A nanobody against a DUF5376 family protein

How can a small antibody domain cover a surface where oily and aromatic side chains lie among charged ones? It must bury the first kind without stranding the second away from water or a partner. That is the problem posed by this site on a DUF5376 family protein from Pseudomonadota.

Target sequence: MEIKFTTRFVEVWHKRIHDIEFEYNTEPINALYCYLRELSYNLEFAKEILSQLDSNKLFDIDFSSSYWGVDITDDKFKIYSLMDENDTENQTTLTKHEFRTVIFEWIAFLKNPPNEGYEKLVSMN

Starting nanobody: QVQLVESGGGLVQAGGSLRLSCAASGFRLVYYDTAWYRQAPGKEREWVAAIQGFKSTTKYADSVKGRFTISRDNAKNTVYLQMNSLKPEDTAVYYCYVEGRRSYWGQGTQVTVSA

Structure prediction before any mutation:
């Protein structure tokens, strides 16, 4: 799966923000989109998640955000809506490697200003 | 299917109050930025107020600041516009607008403020 990190001008705020596109996607990858968008408002939480993923111990924190749950079973990370837990269109399951890759790359992307033309393609292989 | 349905418009005397509602279906408002726009006859549509997804940060046009309040009820999946101290200049069709990966507009609700 490939994801494009990009930027978008938001008319209601008259400012450019970091954004995510799934260019060839059939629906739905809404859960991952919204989870990453929510993490952009709490970069310190995102960094703590990455720190836990890189540790050799059991995770000390819940990776769930305010609106998105993260269930971890073996090597599988399921992202699902806490508002609508039975909505399969709002669920994404990643391997640990895929989840770590996207979190690492999103943190790195968020560290630079969201200038027009700022993009990065991310492969979760 | 995505829908935005505005309600709560009507006729009110100057100085009065109205509360507009924007109920969403097919998606959750909390994930996206929501705004109210208005359009008076013969004029361009103008931005009125906005509420940010997730963080609930709000912003208002100068012409309504202190009189209007935007809010979101996540359980009801509804954004509100509380309009107080209404003036004849507030007469317009009010539109709900959601900005995310795609942009969505409601059908509008008429607000008429008589002198």
């Amino acid at each position: 799966m490939e994801i494009k990190f990009t930027t978008r001008f938001v008319e209601v705020w008259h400012k450019r923000i970091h954004d995510i596109e799934f260019e060839y996607n059939t629906e739905p990858i809404n859960a991952l989109y919204c989870y990453l968008r929510e993490l952009s408002y709490n970069l310190e939480f995102a960094k703590e998640i990455l720190s836990q993923l890189d540790s050799n111990k059991l995770f000390d924190i819940d990776f769930s955000s305010s609106y998105w749950g993260v269930d971890i079973t073996d090597d599988k990370f399921k992202i699902y809506s806490l508002m609508d837990e039975n909505d399969t269109e709002n669920q994404t399951t990643l391997t640990k490697h895929e989840f770590r890759t996207v979190i690492f790359e999103w943190i790195a992307f968020l560290k630079n200003p969201p200038n027009e033309g700022y993009e990065k393609l991310v492969s979760m292989n | 299917q995505v829908q935005l349905v505005e309600s709560g418009g009507g006729l009110v005397q100057a100085g009065g109050s109205l509360r507009l509602s924007c109920a969403a279906s097919g998606f959750r408002l909390v994930y996206y930025d929501t705004a109210w726009y208005r359009q008076a006859p013969g004029k361009e549509r103008e931005w009125v107020a906005a509420i940010q997804g997730f963080k609930s940060t709000t912003k208002y046009a100068d012409s309504v600041k202190g009189r209007f309040t935007i809010s979101r009820d996540n359980a009801k999946n509804t954004v509100y516009l509380q309009m107080n101290s209404l003036k004849p200049e507030d007469t317009a069709v009010y539109y709900c607008y959601v900005e995310g990966r795609r942009s969505y507009w409601g059908q509008g609700t008429q607000v008429t403020v008589s002198a």

All structures are computed, and each effect comes from comparing modelled interfaces, with nothing measured. Numbering runs sequentially along each chain rather than by an antibody scheme. Every mutant is made from, and compared with, the working design, the best nanobody so far.

What does Lys55→Gly in the binder's CDR2 loop do?

Prediction: affinity is about the same. The lysine lies against the target's Tyr41, whereas glycine makes no steady contact, and the binder's Gln52 also loses its hydrogen bond to that ring's hydroxyl. Both contacts seem dispensable. The working design keeps lysine.

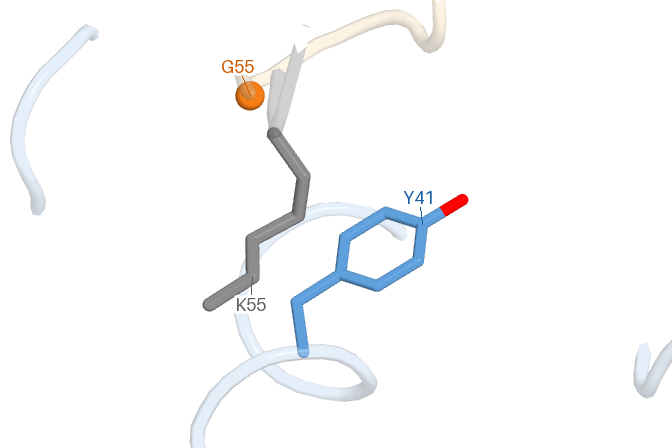
Lys55→Gly beside the target's Tyr41, with the old side chain gray, the new one orange and target residues blue. Only one of the repeated predictions is pictured each time, with dashes for its possible hydrogen bonds; a bond that most other predictions lack is treated as absent in the text.

How does a mutant combining Ala35→Pro in CDR1, Thr57→Leu in CDR2 and Arg101→Tyr in CDR3 fare?

Prediction: affinity is lower. Proline and tyrosine retain their predecessors' contacts with the target's Val12 and Tyr33, and leucine gains packing on its Trp13. However, the binder's Tyr97 leaves the target's Val12, and its Glu99 loses contact with the target's Val10 and a bond to the Glu11 backbone. No single substitution can be blamed, and none is kept.

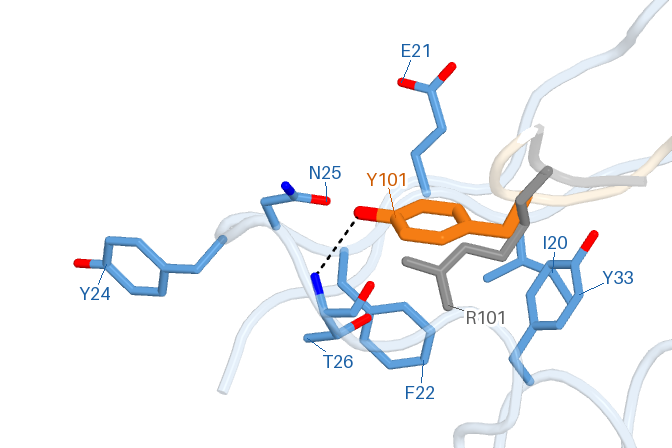
Arg101→Tyr near the target's Ile20, Glu21 and Tyr33.

What follows from Tyr31→His in CDR1?

Prediction: the mutant has lower affinity and is dropped. Both rings touch the target's Cys34, Tyr67 and Trp68, but histidine hydrogen-bonds to Trp68 in place of the target's Ser81. A smaller, more polar ring may fill this largely aromatic niche less well.

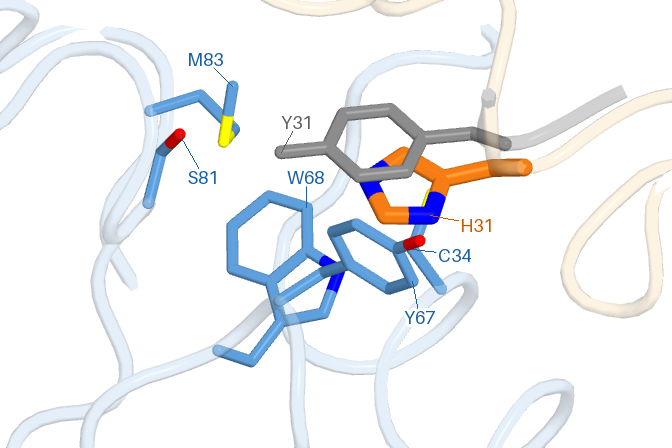
Tyr31→His among the target's Cys34, Tyr67, Trp68 and Ser81.

And Arg28→Asn, in the same loop?

Prediction: affinity is lower, so arginine stays. It rests on the target's Met83 and forms a salt bridge with Asp84, while the short, neutral asparagine only grazes the target. The binder's Glu99 also loses its bonds to the backbone of the target's Glu11 and Val12, so the cost may not be purely local.

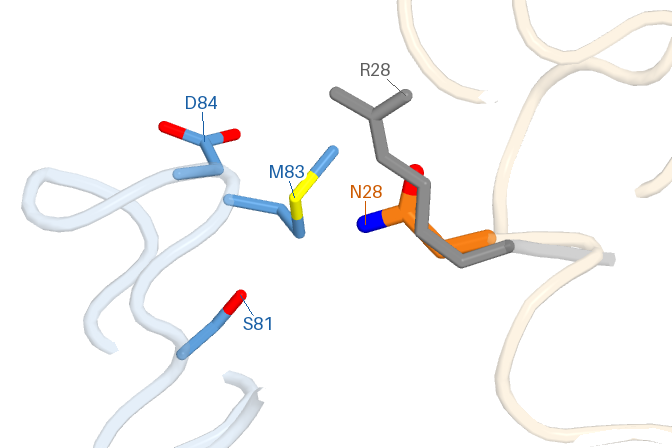
Arg28→Asn near the target's Ser81, Met83 and Asp84.

What happens with Lys59→Phe in CDR2?

Prediction: affinity is much lower, and the mutant is set aside. Lysine lies along the target's Trp13, where its flexible chain can touch the ring while leaving its charge in water. A rigid phenyl group may not fit there, but the model finds no reliable arrangement for this complex, so the cause is uncertain.

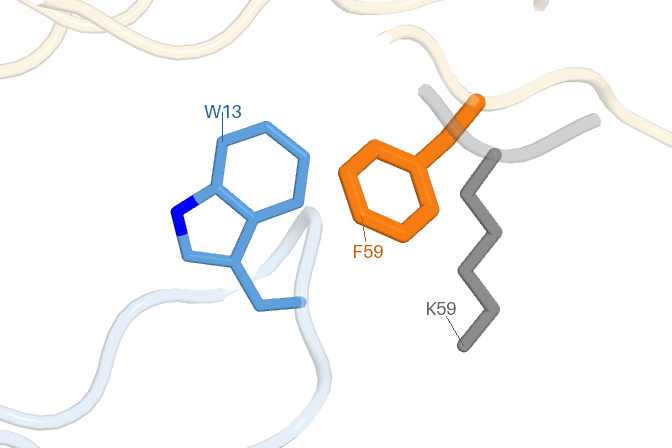
Lys59→Phe beside the target's Trp13.

What about Ala35→Tyr, alone, in CDR1?

Prediction: lower affinity results, and alanine remains. Either residue touches the target's Val12, but with tyrosine the binder's Tyr31 loses its bond to the target's Ser81, and its Gln52 leaves the target's Tyr41. These distant changes suggest that the large ring shifts the whole fit.

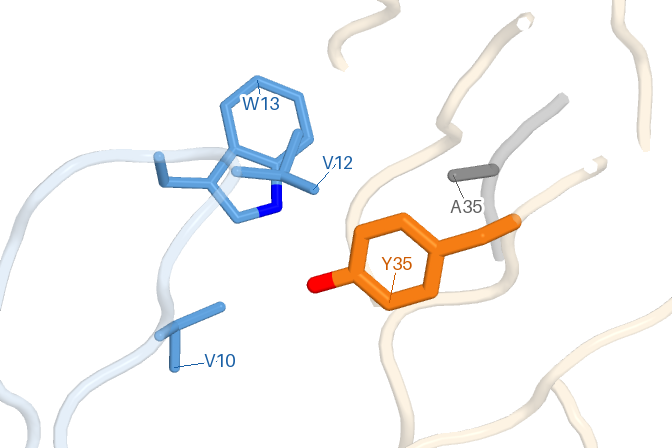
Ala35→Tyr near the target's Val10, Val12 and Trp13.

How does Gly100→Asp in CDR3 compare?

Prediction: affinity hardly changes. Glycine only brushes the target's Arg8, and the mutant gains a backbone hydrogen bond to it. No salt bridge appears despite the opposite charges. The substitution is not kept.

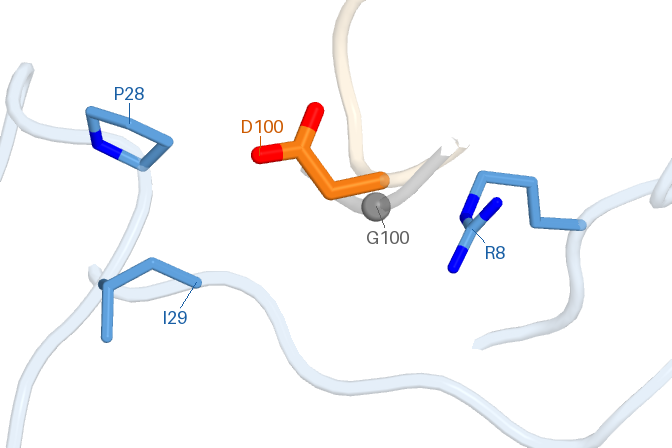
Gly100→Asp near the target's Arg8, Pro28 and Ile29.

What does Gly53→Ala in CDR2 bring?

Prediction: affinity is higher, and this mutant becomes the working design. Glycine grazes the target's Tyr41, and alanine grazes Arg37 as well. The binder's Gln52 again loses its bond to the target's Tyr41. Such light contacts explain little, but alanine restricts the backbone more than glycine and may steady the loop.

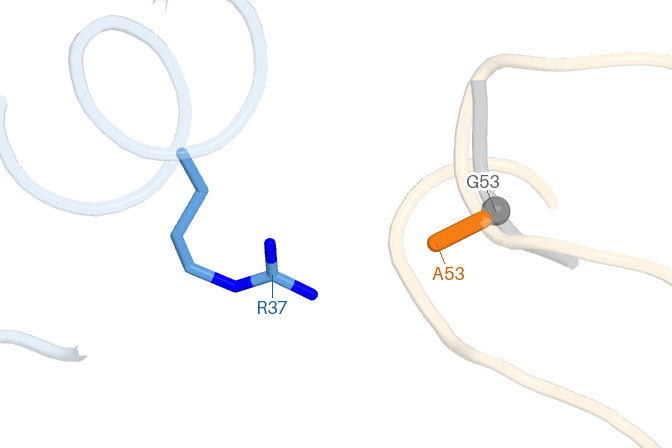
Gly53→Ala beside the target's Arg37.

What comes of Phe54→Tyr, next along the loop?

Prediction: affinity is essentially unchanged, so phenylalanine stays. Both rings sit against the target's Cys34, Arg37, Glu38, Tyr41 and Tyr67. Tyrosine adds hydrogen bonds to the target's Trp68 and Cys34 backbone, which perhaps only repay the cost of taking its hydroxyl out of water.

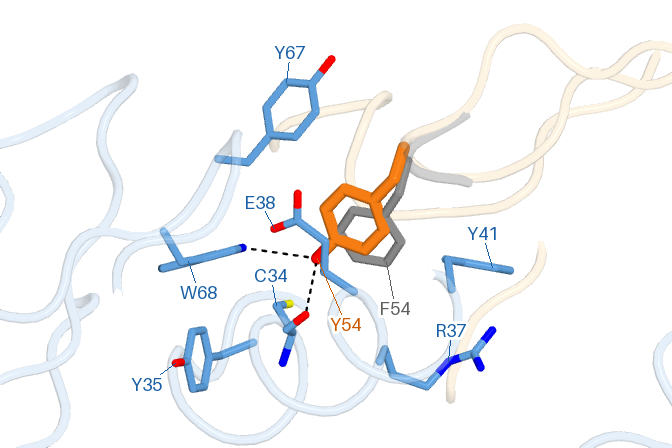
Phe54→Tyr among the target's Cys34, Arg37, Glu38, Tyr41, Tyr67 and Trp68.

What is the effect of Thr34→Ile in CDR1?

Prediction: the mutant has higher affinity and is carried forward. Threonine has no steady target contact, and isoleucine only skims the target's Val12. The binder's Val30 gains the target's Met83, while its Tyr31 and Phe54 lose contacts with the target's Ser81 and Tyr67, respectively. The gain may be indirect, through better packing inside the nanobody.

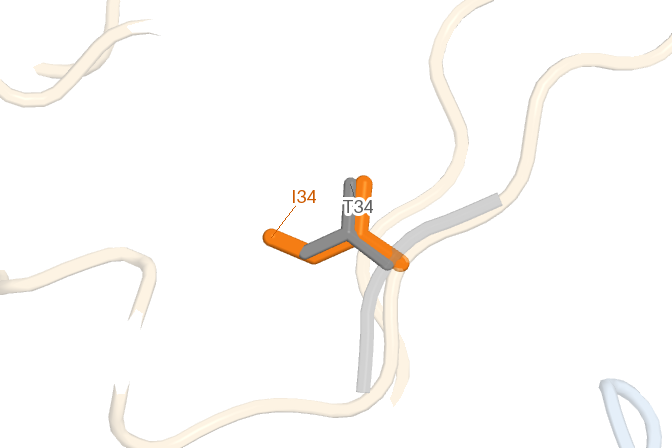
Thr34→Ile, with no target residue close enough to be drawn.

How do Arg28→Thr in CDR1, Lys55→Thr in CDR2 and Arg102→Asn in CDR3 fare together?

Prediction: affinity is higher, and all three enter the working design. Arg28, already without its salt bridge in this background, gives way to a threonine that leaves the target's Met83. Thr55 still touches the target's Tyr41, and Asn102 only grazes the target's Glu27, where arginine packed. The binder's Tyr31 regains its bond to the target's Ser81. These contacts offer no clear explanation, and the credit cannot be divided.

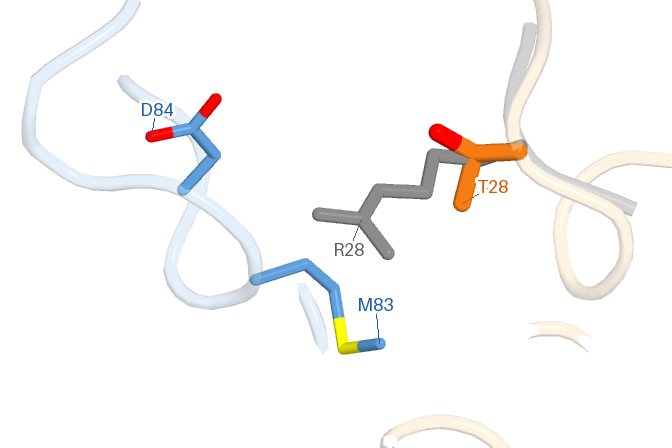
Arg28→Thr near the target's Met83 and Asp84.

What does Gln52→Trp do in CDR2?

Prediction: affinity is far lower, and glutamine is retained. It spans the target's Trp13 and Tyr41, whereas tryptophan touches only Trp13. The binder's Trp47 and Gly100 also lose hydrogen bonds to the target's Val12 backbone and Arg8. The bulky ring probably cannot settle between the two aromatics.

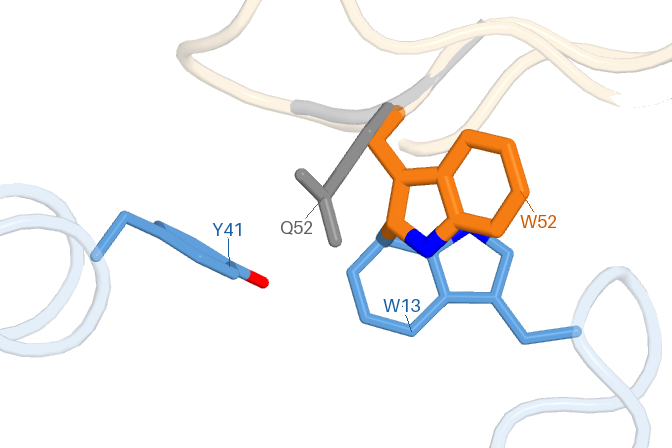
Gln52→Trp with the target's Trp13 and Tyr41.

What about Asp33→Asn in CDR1?

Prediction: this mutant has much lower affinity and is discarded. Both residues touch the target's Val10, Val12 and Trp13 and hydrogen-bond to Trp13, though the binder's Ala50 and Gly100 lose contacts. That hardly explains so large an effect. The charge may matter, since a carboxylate is a stronger acceptor than an amide and the target's Arg37 is nearby.

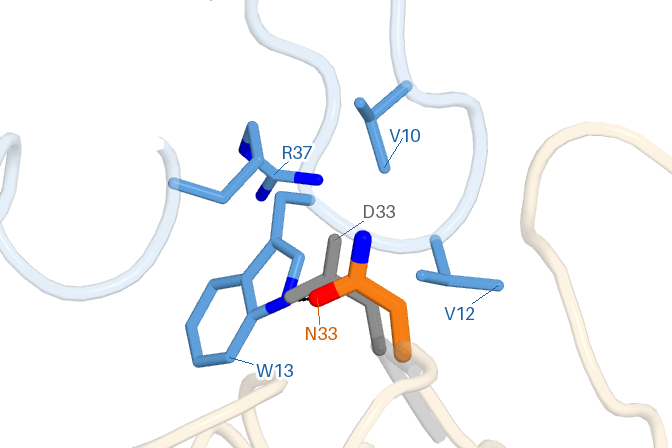
Asp33→Asn near the target's Val10, Val12, Trp13 and Arg37.

What follows from Ala35→Glu in CDR1 with Ala50→Asp and Thr58→Ile in CDR2?

Prediction: affinity is far lower, and none is kept. The alanines pack against the target's Val12 and Trp13, which the threonine only brushes. Burying acids against these hydrophobic groups would plausibly be costly, but the mutant cannot be placed with confidence, and the substitutions are not separated.

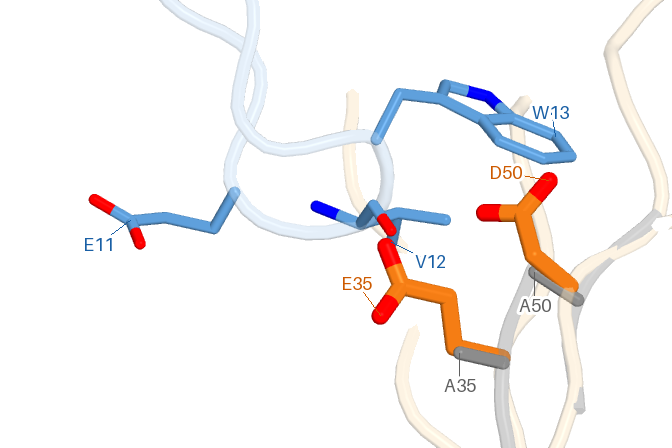
Ala50→Asp and Ala35→Glu, laid onto the working design's pose, near the target's Glu11, Val12 and Trp13.

How does Tyr31→Ile with Ile34→Phe in CDR1 and Phe54→Leu in CDR2 compare?

Prediction: affinity is lower, leaving the working design as it is. Ile31 loses the target's Trp68 and Ser81, though it gains Tyr33 and a backbone bond to Arg37. Leu54 loses the target's Cys34, and Phe34 makes no steady contact. Removing two interface rings may hurt, but any of the three substitutions could contribute.

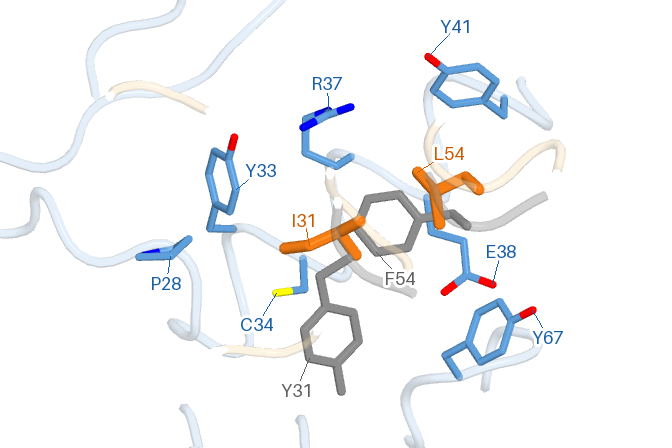
Phe54→Leu and Tyr31→Ile near the target's Tyr33, Cys34, Arg37, Glu38 and Tyr41.

What happens with Thr57→Tyr in CDR2?

Prediction: affinity is about level, so threonine stays. Tyrosine packs on the target's Trp13, which threonine only grazes, but the binder's Lys59 loses that same partner. One contact seems to replace another.

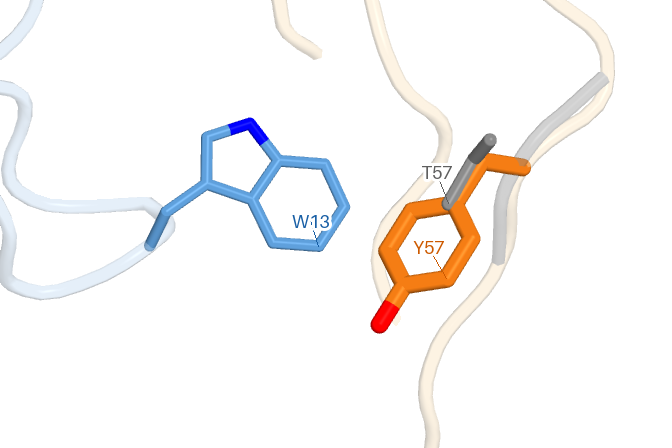
Thr57→Tyr beside the target's Trp13.

And Thr57→Ala?

Prediction: affinity again changes little, and the substitution is not adopted. Alanine skims the target's Trp13 as threonine does. As with tyrosine, the binder's Arg101 loses a bond to the target's Ile20 backbone without evident cost. Size seems to matter little at position 57.

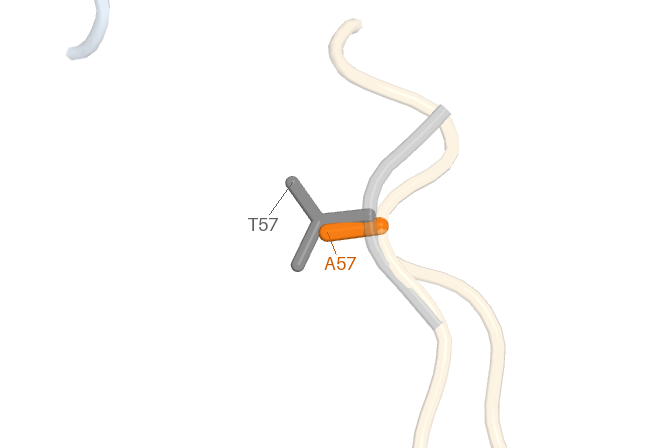
Thr57→Ala, with no target residue near enough to be drawn.

The best design overall carries Arg28→Thr, Thr34→Ile, Gly53→Ala, Lys55→Thr and Arg102→Asn. Its predicted affinity is far higher than the starting nanobody's, and its interface is modelled with confidence.

Final nanobody: QVQLVESGGGLVQAGGSLRLSCAASGFTLVYYDIAWYRQAPGKEREWVAAIQAFTSTTKYADSVKGRFTISRDNAKNTVYLQMNSLKPEDTAVYYCYVEGRNSYWGQGTQVTVSA

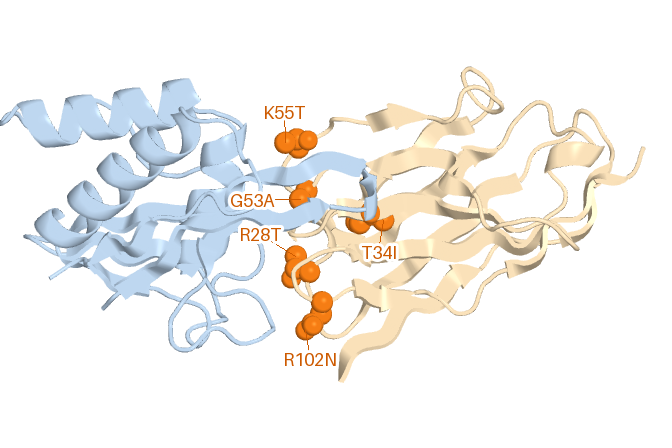
The whole final complex, with the target pale blue, the binder pale orange and side chains that differ from the start as orange spheres.

What, then, does this target want? Around its Val12 and Trp13, the predictions favor a close fit from the binder's Asp33, small Ala35 and Ala50, and flexible Gln52 and Lys59. Toward the target's Cys34, they favor rings: tyrosine at binder position 31 and phenylalanine or tyrosine at 54. The binder's Glu99 holds the backbone of the target's Glu11 and Val12, although it is never substituted.

The predictions also favor Ala53 and Ile34, which may support the binder's loops, while position 57 is tolerant and position 55 needs no charge. They argue against large rings at binder positions 35, 52 and 59, against neutralizing Asp33 and, less certainly, against acids at 35 and 50. An added hydrogen bond does not by itself ensure higher predicted affinity.